The target is ribosome hibernation promoting factor from an unclassified Planctomycetota bacterium.

Target sequence: MNLQLTCRYGELSDAVREYATRKAERLERRFDGIHGVEMILGVEGGKPKVEIIVSAVRGQKCVAGVTHEDLFGAIDLVVDKIDRQLKRLKDRLHEHHGKRPEPPAQTEE

Starting binder sequence: NKHEPTAEELIKLQARLREIRKSRSLKKAKEFIKELEKDFPQKTQDIIILIINAETFLEELKKERLAKGGGSFEDN

Structure prediction before any mutation:
């Protein structure tokens, strides 16, 4: 698992780092195609905000953000959001015809 | 030396802040901020987030009291 934790004020406590790592490891155990997880910890409106970016197979990325009353709660909720996104991605990739995403090509207007 | 909170300490601090917010006590919010600054002078980001949360709440309380009636009755 390649986990990156980003914060604005230097260092996270070991307690938060360990908690976030355990949650990210759970994602990796549930989904085979994860290459990396980044969590970005900050503040929005005075409250903890956690954003998570998961890099998955085929260049796919899943992104979620949560603002919550406490930091551990924000981590729990954002991981739940990402878990649902990864489940949908996994279901798409396992479908027989899921190999043809609409190319952005775009272009047809 | 031991400036980082443990997981247990963080859980307790978060719960204490929730109770302070429920009580809407300006005094307890101010005391909470002072205690965090004293007990965790290195200020890991998780502590800074608690301080900002409490400071933002404190500002909300001050605004509510100004809008509600102006200065305190005691200040006459």
């Amino acid at each position: 698992m390649n986990l990156q934790l980003t914060c604005r004020y230097g260092e996270l406590s070991d307690a938060v780092r360990e908690y976030a790592t355990r949650k990210a490891e759970r994602l990796e155990r549930r989904f085979d195609g994860i290459h990396g997880v980044e969590m970005i910890l900050g503040v929005e409106g005075g409250k903890p905000k956690v954003e998570i970016i998961v890099s998955a197979v085929r260049g796919q990325k899943c992104v979620a953000g949560v603002t919550h009353e406490d930091l551990f709660g924000a981590i729990d909720l954002v991981v739940d959001k990402i878990d649902r996104q990864l489940k949908r991605l996994k279901d798409r990739l396992h479908e027989h015809h899921g190999k043809r995403p609409e190319p952005p090509a775009q272009t047809e207007e | 030396n031991k400036h980082e909170p443990t997981a247990e300490e963080l859980i307790k601090l978060q719960a204490r802040l929730r109770e302070i917010r429920k009580s809407r006590s300006l005094k307890k919010a101010k005391e909470f901020i002072k205690e965090l600054e004293k007990d965790f002078p290195q200020k890991t980001q998780d502590i800074i987030i608690l301080i900002i949360n409490a400071e933002t709440f404190l500002e909300e309380l001050k605004k509510e009291r100004l809008a509600k009636g102006g200065g305190s009755f005691e200040d006459n």

All structures and binding effects described here were computed, and only experiments could confirm them.

## Step 1: Q45K/I49V/E60K

Predicted affinity decreased with Q45K/I49V/E60K. Binder Q45, in helix 3, had lain against target C7, Y9, L12 and L41 and hydrogen-bonded to the nearby backbone, while I49 met target V43, P48 and L71. E60 had no steady contact. The variant could not be placed reliably, leaving the cause unclear, and the starting design remained the parent sequence.

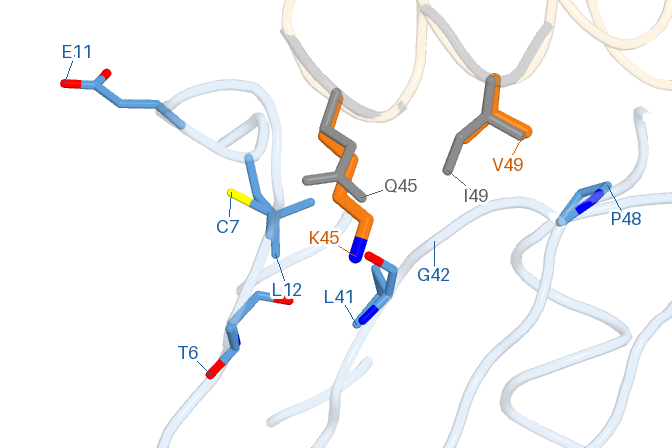
Q45K and I49V overlaid on the earlier pose near target C7, L41 and P48, with old side chains gray, new ones orange and target residues blue. The close-ups each come from a single predicted structure, whose polar contacts are dashed; a bond that most other predictions lack is treated as absent in the text.

## Step 2: N53F

N53F was predicted to bind more weakly and was dropped. Binder N53 had shared a backbone-to-backbone hydrogen bond with target G46. The variant's pose was uncertain, but a phenyl ring may be too bulky so close to the target's glycine loop.

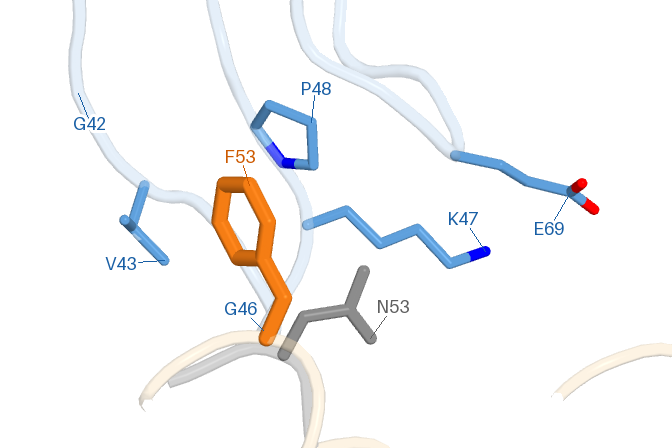
N53F beside target V43, G46 and P48.

## Step 3: I11Y/R18Y/I48V

I11Y/R18Y/I48V was predicted to be damaging and was discarded. Binder I11 had touched target F72, I48 had touched target Y9, and R18 had formed a salt bridge with target D70. Tyrosine cannot supply that charge, although without a dependable pose no single mutation could be blamed.

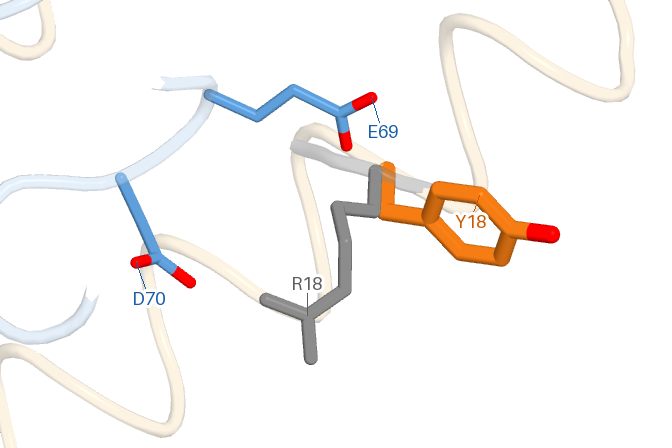
R18Y overlaid on the earlier pose near target E69 and D70.

## Step 4: L10F

L10F lowered predicted affinity, so the parent sequence stayed. Binder L10, in helix 1, had rested against target F72. Phenylalanine is also hydrophobic, but no well-defined complex emerged, and the contacts did not explain the decline.

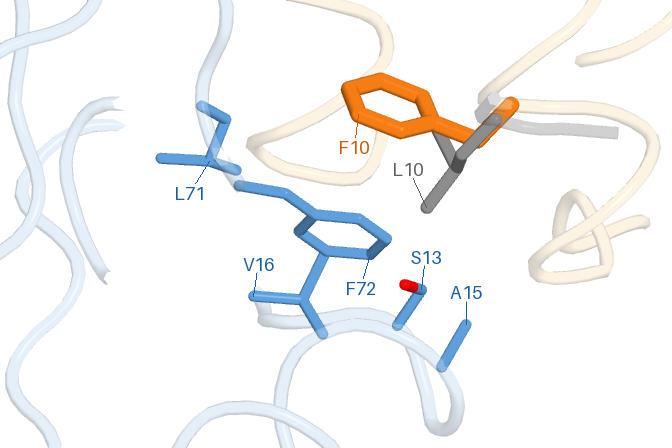
L10F near target V16, L71 and F72.

## Step 5: A7M/L10F/N53S

Predicted affinity increased with A7M/L10F/N53S, which became the parent sequence. Binder A7 had only grazed target A15 and F72, whereas methionine lay across A15, E18, Y19 and F72. Binder F10 reached target L71 as well as F72. Binder S53 hydrogen-bonded to the backbone of target G46, though I52 lost touch with that glycine.

Fuller coverage of the target's helices plausibly helped. Since L10F alone had been unfavorable, any benefit from it apparently depended on the accompanying mutations.

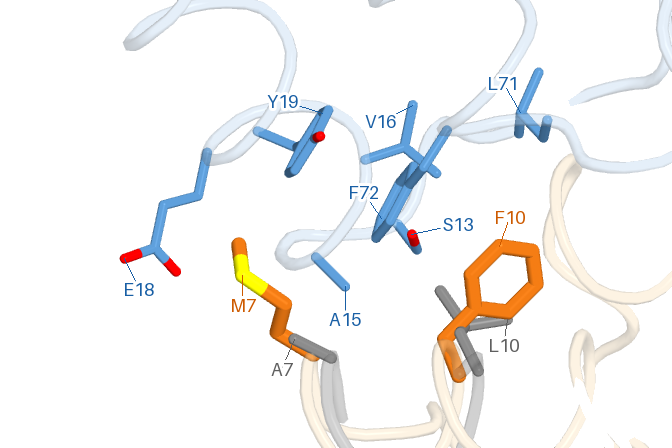
A7M and L10F near target A15, Y19, L71 and F72.

## Step 6: E4P/Q14N/R21H/D46E

E4P/Q14N/R21H/D46E was predicted to bind much more weakly and was set aside. Binder E4 had hydrogen-bonded to the backbone of target D14, Q14 to the backbone of target L71 and F72, and D46 to target S13. Binder R21 had been only marginally involved. The binding mode became uncertain, perhaps because shortening residue 14 and lengthening residue 46 misaligned their polar groups.

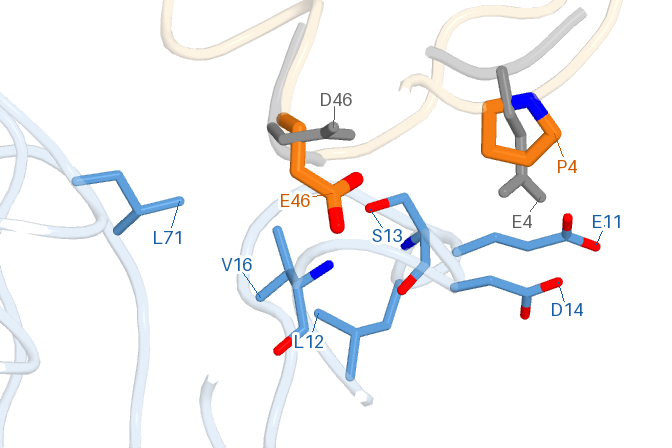
D46E and E4P overlaid on the earlier pose near target S13, D14 and V16.

## Step 7: E4R/F10M/I52N/S53T

Predicted affinity fell sharply with E4R/F10M/I52N/S53T, which was not kept. Arginine removed the like-charge pairing of binder E4 with target D14. However, the variant also replaced the binder's F10 ring next to target L71 and F72, put a polar group where I52 had met target Y9 and V43, and branched residue 53 beside target G46. Poorer hydrophobic packing was one possible cause, but no trustworthy pose was available to check.

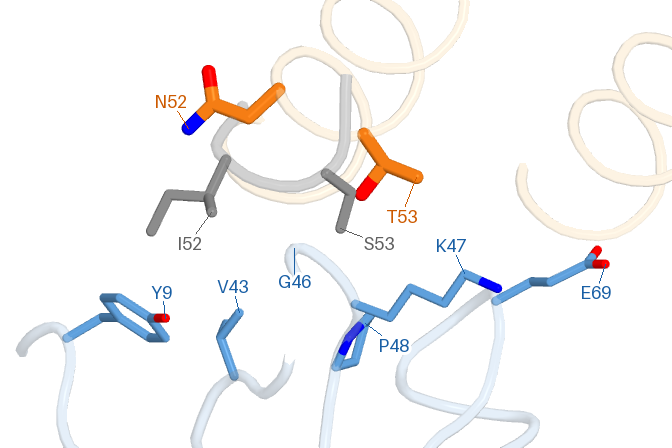
S53T and I52N near target Y9, V43 and G46.

## Step 8: E4Q/Q45K/E60K/F73P

E4Q/Q45K/E60K/F73P was predicted to be advantageous and was carried forward. Binder Q4 kept the contact with target S13 and the hydrogen bond to the D14 backbone, without glutamate's negative charge beside that aspartate. Binder K45 retained the contacts with target C7, Y9 and L41 and the backbone bonds to E11 and L41, and also touched L12. Binder positions 60 and 73 had no steady contact before or after, while R21 gained a hydrogen bond to the backbone of target E69.

Reduced repulsion from this acidic surface may have contributed, but no mutation was isolated.

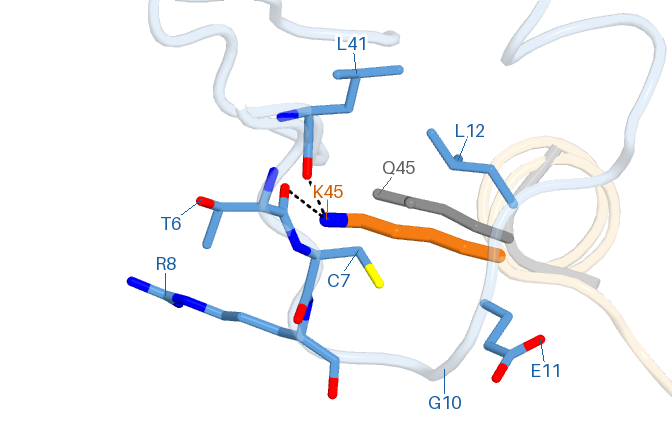
Q45K near target C7, E11, L12 and L41.

## Step 9: M7L/Q14H/R21N

M7L/Q14H/R21N was predicted to be strongly damaging and was rejected. Binder M7 had covered target A15, Y19 and F72, Q14 had bonded to the backbone of target L71 and F72, and R21 had formed a salt bridge with target E69. Asparagine lacks arginine's reach and charge, and leucine and histidine may have fitted less well, though the variant's placement was too doubtful to tell.

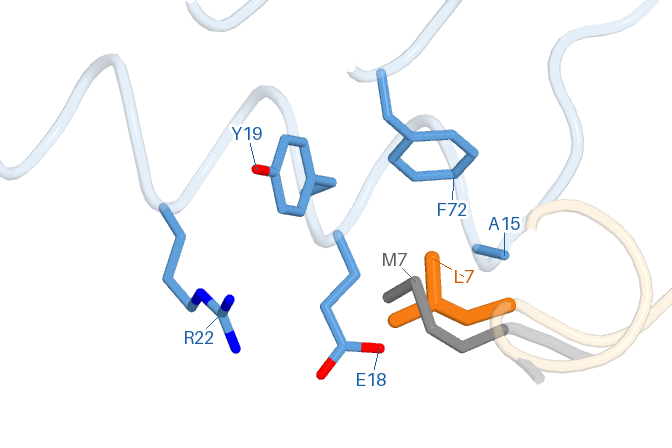
M7L near target A15, Y19 and F72.

## Step 10: P5E/I48T/T56A

With P5E/I48T/T56A, predicted affinity dropped steeply, and the parent sequence was retained. Binder P5, I48 and T56 had touched target S13, Y9 and G46, respectively. The mutations exchanged a rigid proline for an acid, made a hydrophobic contact more polar and trimmed a side chain. Any could have mattered, and no clear pose distinguished them.

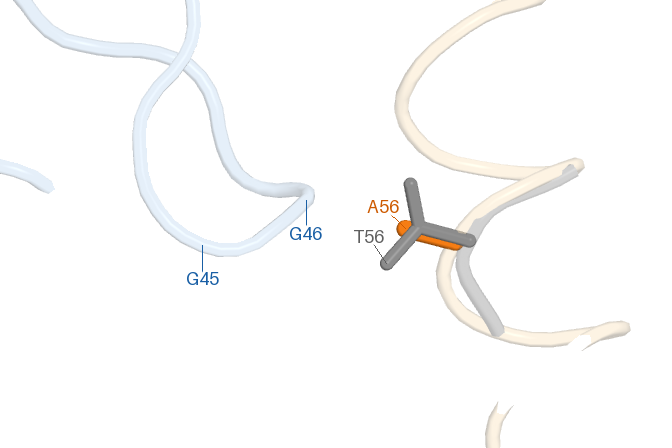
T56A overlaid on the earlier pose near target G45 and G46.

## Step 11: T56P

T56P was predicted to bind far more weakly and was dropped. Binder T56 had leaned against target G46 from helix 3. Proline lacks the backbone NH that a helix needs for hydrogen bonding, so it may have distorted this segment. The complex could not be modelled with confidence.

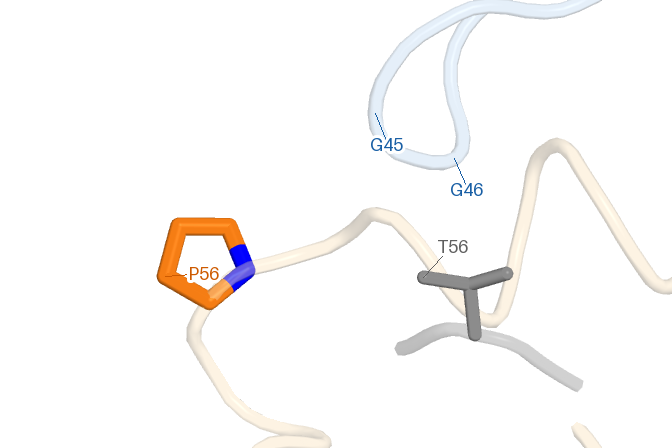
T56P overlaid on the earlier pose near target G45 and G46.

## Step 12: I11G/Q14F/R21D/I49K

I11G/Q14F/R21D/I49K brought a large decrease in predicted affinity and was discarded. Although the pose was unresolved, each mutation had a plausible cost. Glycine removed the side chain touching target F72, phenylalanine could not hydrogen-bond to the target backbone, and aspartate put an acid where R21 had paired with target E69. Lysine brought charge to the nonpolar site at target G42, V43 and P48.

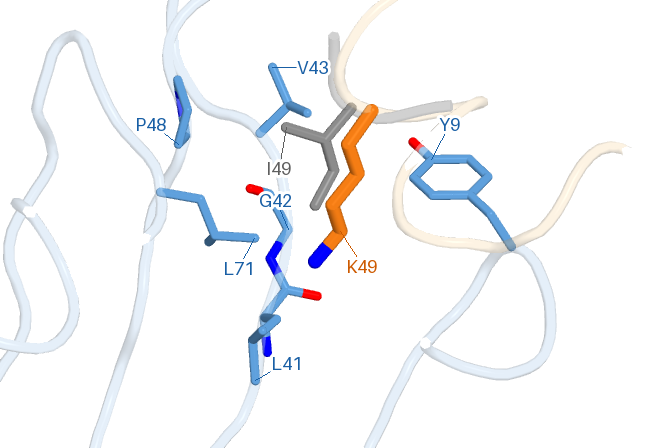
I49K overlaid on the earlier pose near target L41, V43 and P48.

## Step 13: Q14A

Q14A was predicted to be highly damaging and was not adopted. Binder Q14 had lain against target D70 and hydrogen-bonded to the backbone of L71 and F72. Alanine has no side-chain amide, and the variant had no reliable pose. This single mutation suggested that the glutamine anchored helix 1, consistent with the declines in the variants carrying asparagine, histidine or phenylalanine there.

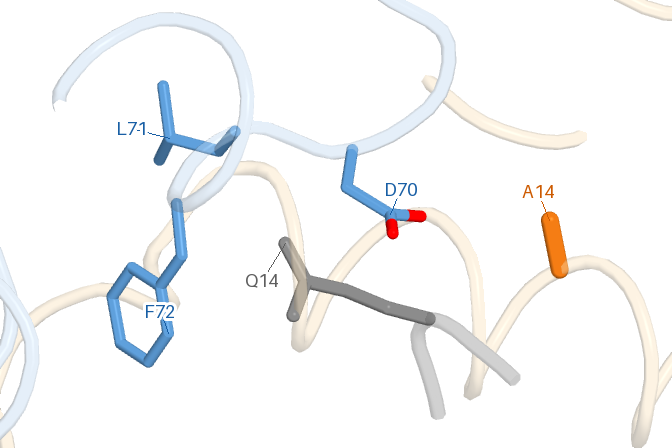
Q14A overlaid on the earlier pose near target D70, L71 and F72.

## Step 14: I49V

I49V was predicted to bind much more tightly and became the parent sequence. Valine kept isoleucine's contacts with target G42, V43 and P48 and added L41. Elsewhere, binder Q14 gained contact with target F72 and R18 with target E69, while S53 lost its hydrogen bond to target G46.

The smaller side chain may have let helix 3 settle better against the target strand. That fit apparently depended on the surrounding sequence, since I49V had been part of the unfavorable combination in step 1.

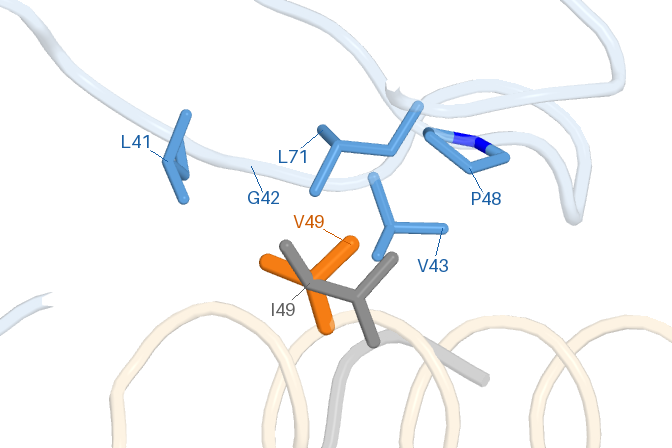
I49V near target L41, G42, V43 and P48.

## Step 15: M7A/Q42E/K45F/T56V

Predicted affinity decreased greatly with M7A/Q42E/K45F/T56V, which was set aside. Binder A7 only brushed target A15 and F72, giving up methionine's contacts with E18 and Y19. Binder Q14 lost its hold on target F72, and P5 left target S13. Binder V56 still met target G46, and position 42 still had no steady contact.

Binder F45 touched more of the target than lysine had, adding Y9, L12, G42 and L71. Binder I48 also regained target Y9, and S53 its bond to target G46. These gains along helix 3 seemingly could not offset the losses around helix 1.

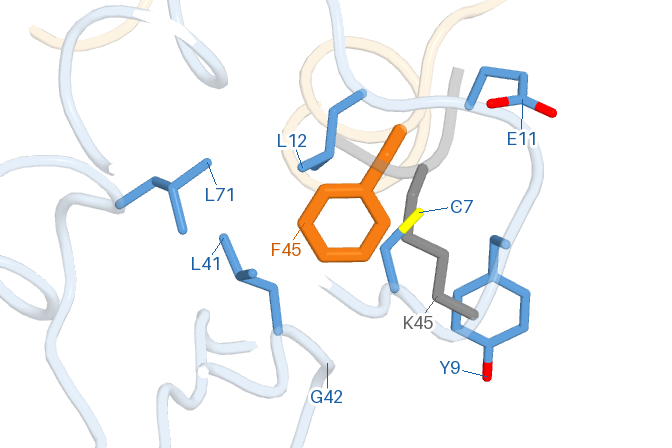
K45F near target Y9, L12, L41 and L71.

## Step 16: Q4N/Q14M/R21Q/D46S

Q4N/Q14M/R21Q/D46S was predicted to bind considerably more weakly, leaving the parent sequence unchanged. All four original residues had hydrogen-bonded to the target: Q4 to D14, Q14 to L71 and F72, R21 to G46 and E69, and D46 to S13. Methionine lacks glutamine's amide and the other replacements are shorter, so this network may have been disrupted, although the resulting pose was uncertain.

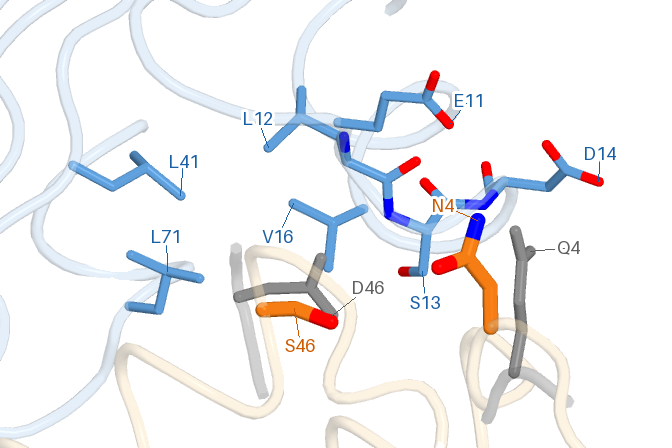
D46S and Q4N overlaid on the earlier pose near target S13, D14 and V16.

## Step 17: T44A/K45M/S53N

T44A/K45M/S53N sharply reduced predicted affinity and was not kept. Binder T44 had touched target L12 and S13, K45 had lain along target C7 and L41, and S53 had met target V43. Trimming the threonine, removing the charge or enlarging the serine could each have contributed. No dependable pose separated these possibilities.

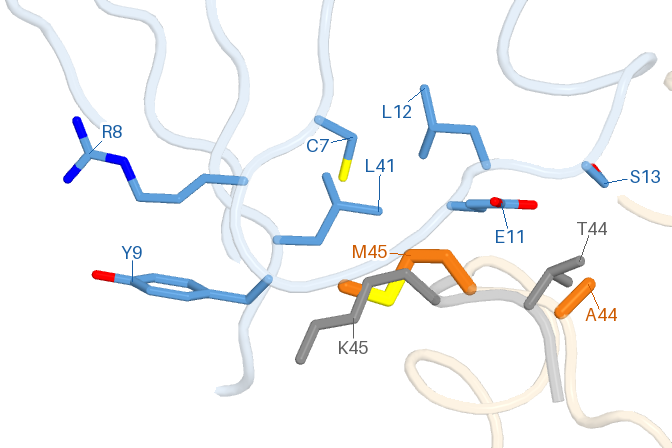
K45M and T44A overlaid on the earlier pose near target C7, L12, S13 and L41.

## Step 18: M7Q

M7Q was predicted to be severely damaging and was rejected. Binder M7 had spread over target A15, E18, Y19 and F72, whereas glutamine only skimmed A15 and R22. The two side chains are similar in length, so methionine's nonpolar character probably mattered here. The poor coverage by alanine suggested that reach mattered too.

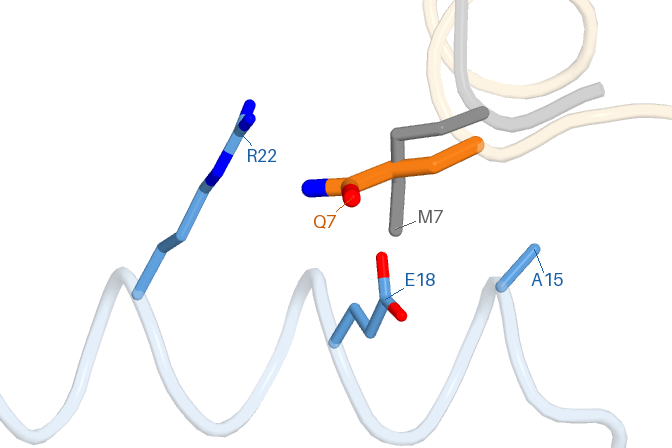
M7Q near target A15, E18 and R22, with the previous binder overlaid on the new pose.

## Final design and target preferences

The best design came from step 14 and carried E4Q/A7M/L10F/Q45K/I49V/N53S/E60K/F73P. It had a confidently modelled interface and was predicted to bind far more tightly than the starting design.

Final binder sequence: NKHQPTMEEFIKLQARLREIRKSRSLKKAKEFIKELEKDFPQKTKDIIVLIISAETFLEKLKKERLAKGGGSPEDN

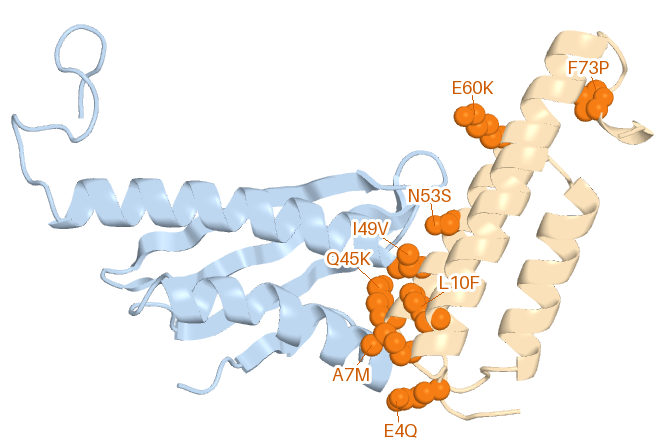
The final complex, with the target pale blue, the binder pale orange and side chains that differ from the start shown as orange spheres.

On helix 1, the predictions favored hydrophobic coverage of target F72 and its neighbors by binder M7, F10 and I11. Position 7 suited a long, flexible, nonpolar side chain, and F10 was favored only in combination. Position 14 called for glutamine, bonded to the backbone of target L71 and F72. Binder R18 and R21 supplied positive charge beside target D70 and E69, though neither was tested alone.

On helix 3, the predictions favored a compact valine at position 49, against target L41, G42, V43 and P48, and a small residue at position 53. Binder K45 lay along target C7 and L41, while I52 and T56 met target V43 and G46. Around target S13 and D14, the favored arrangement was neutral Q4 and hydrogen-bonding D46, supported by P5 and T44, with evidence only from combined mutations.

The clearest things to avoid, according to the predictions, were a polar residue at binder position 7, loss of the amide at 14, an aromatic ring at 53 and proline at 56.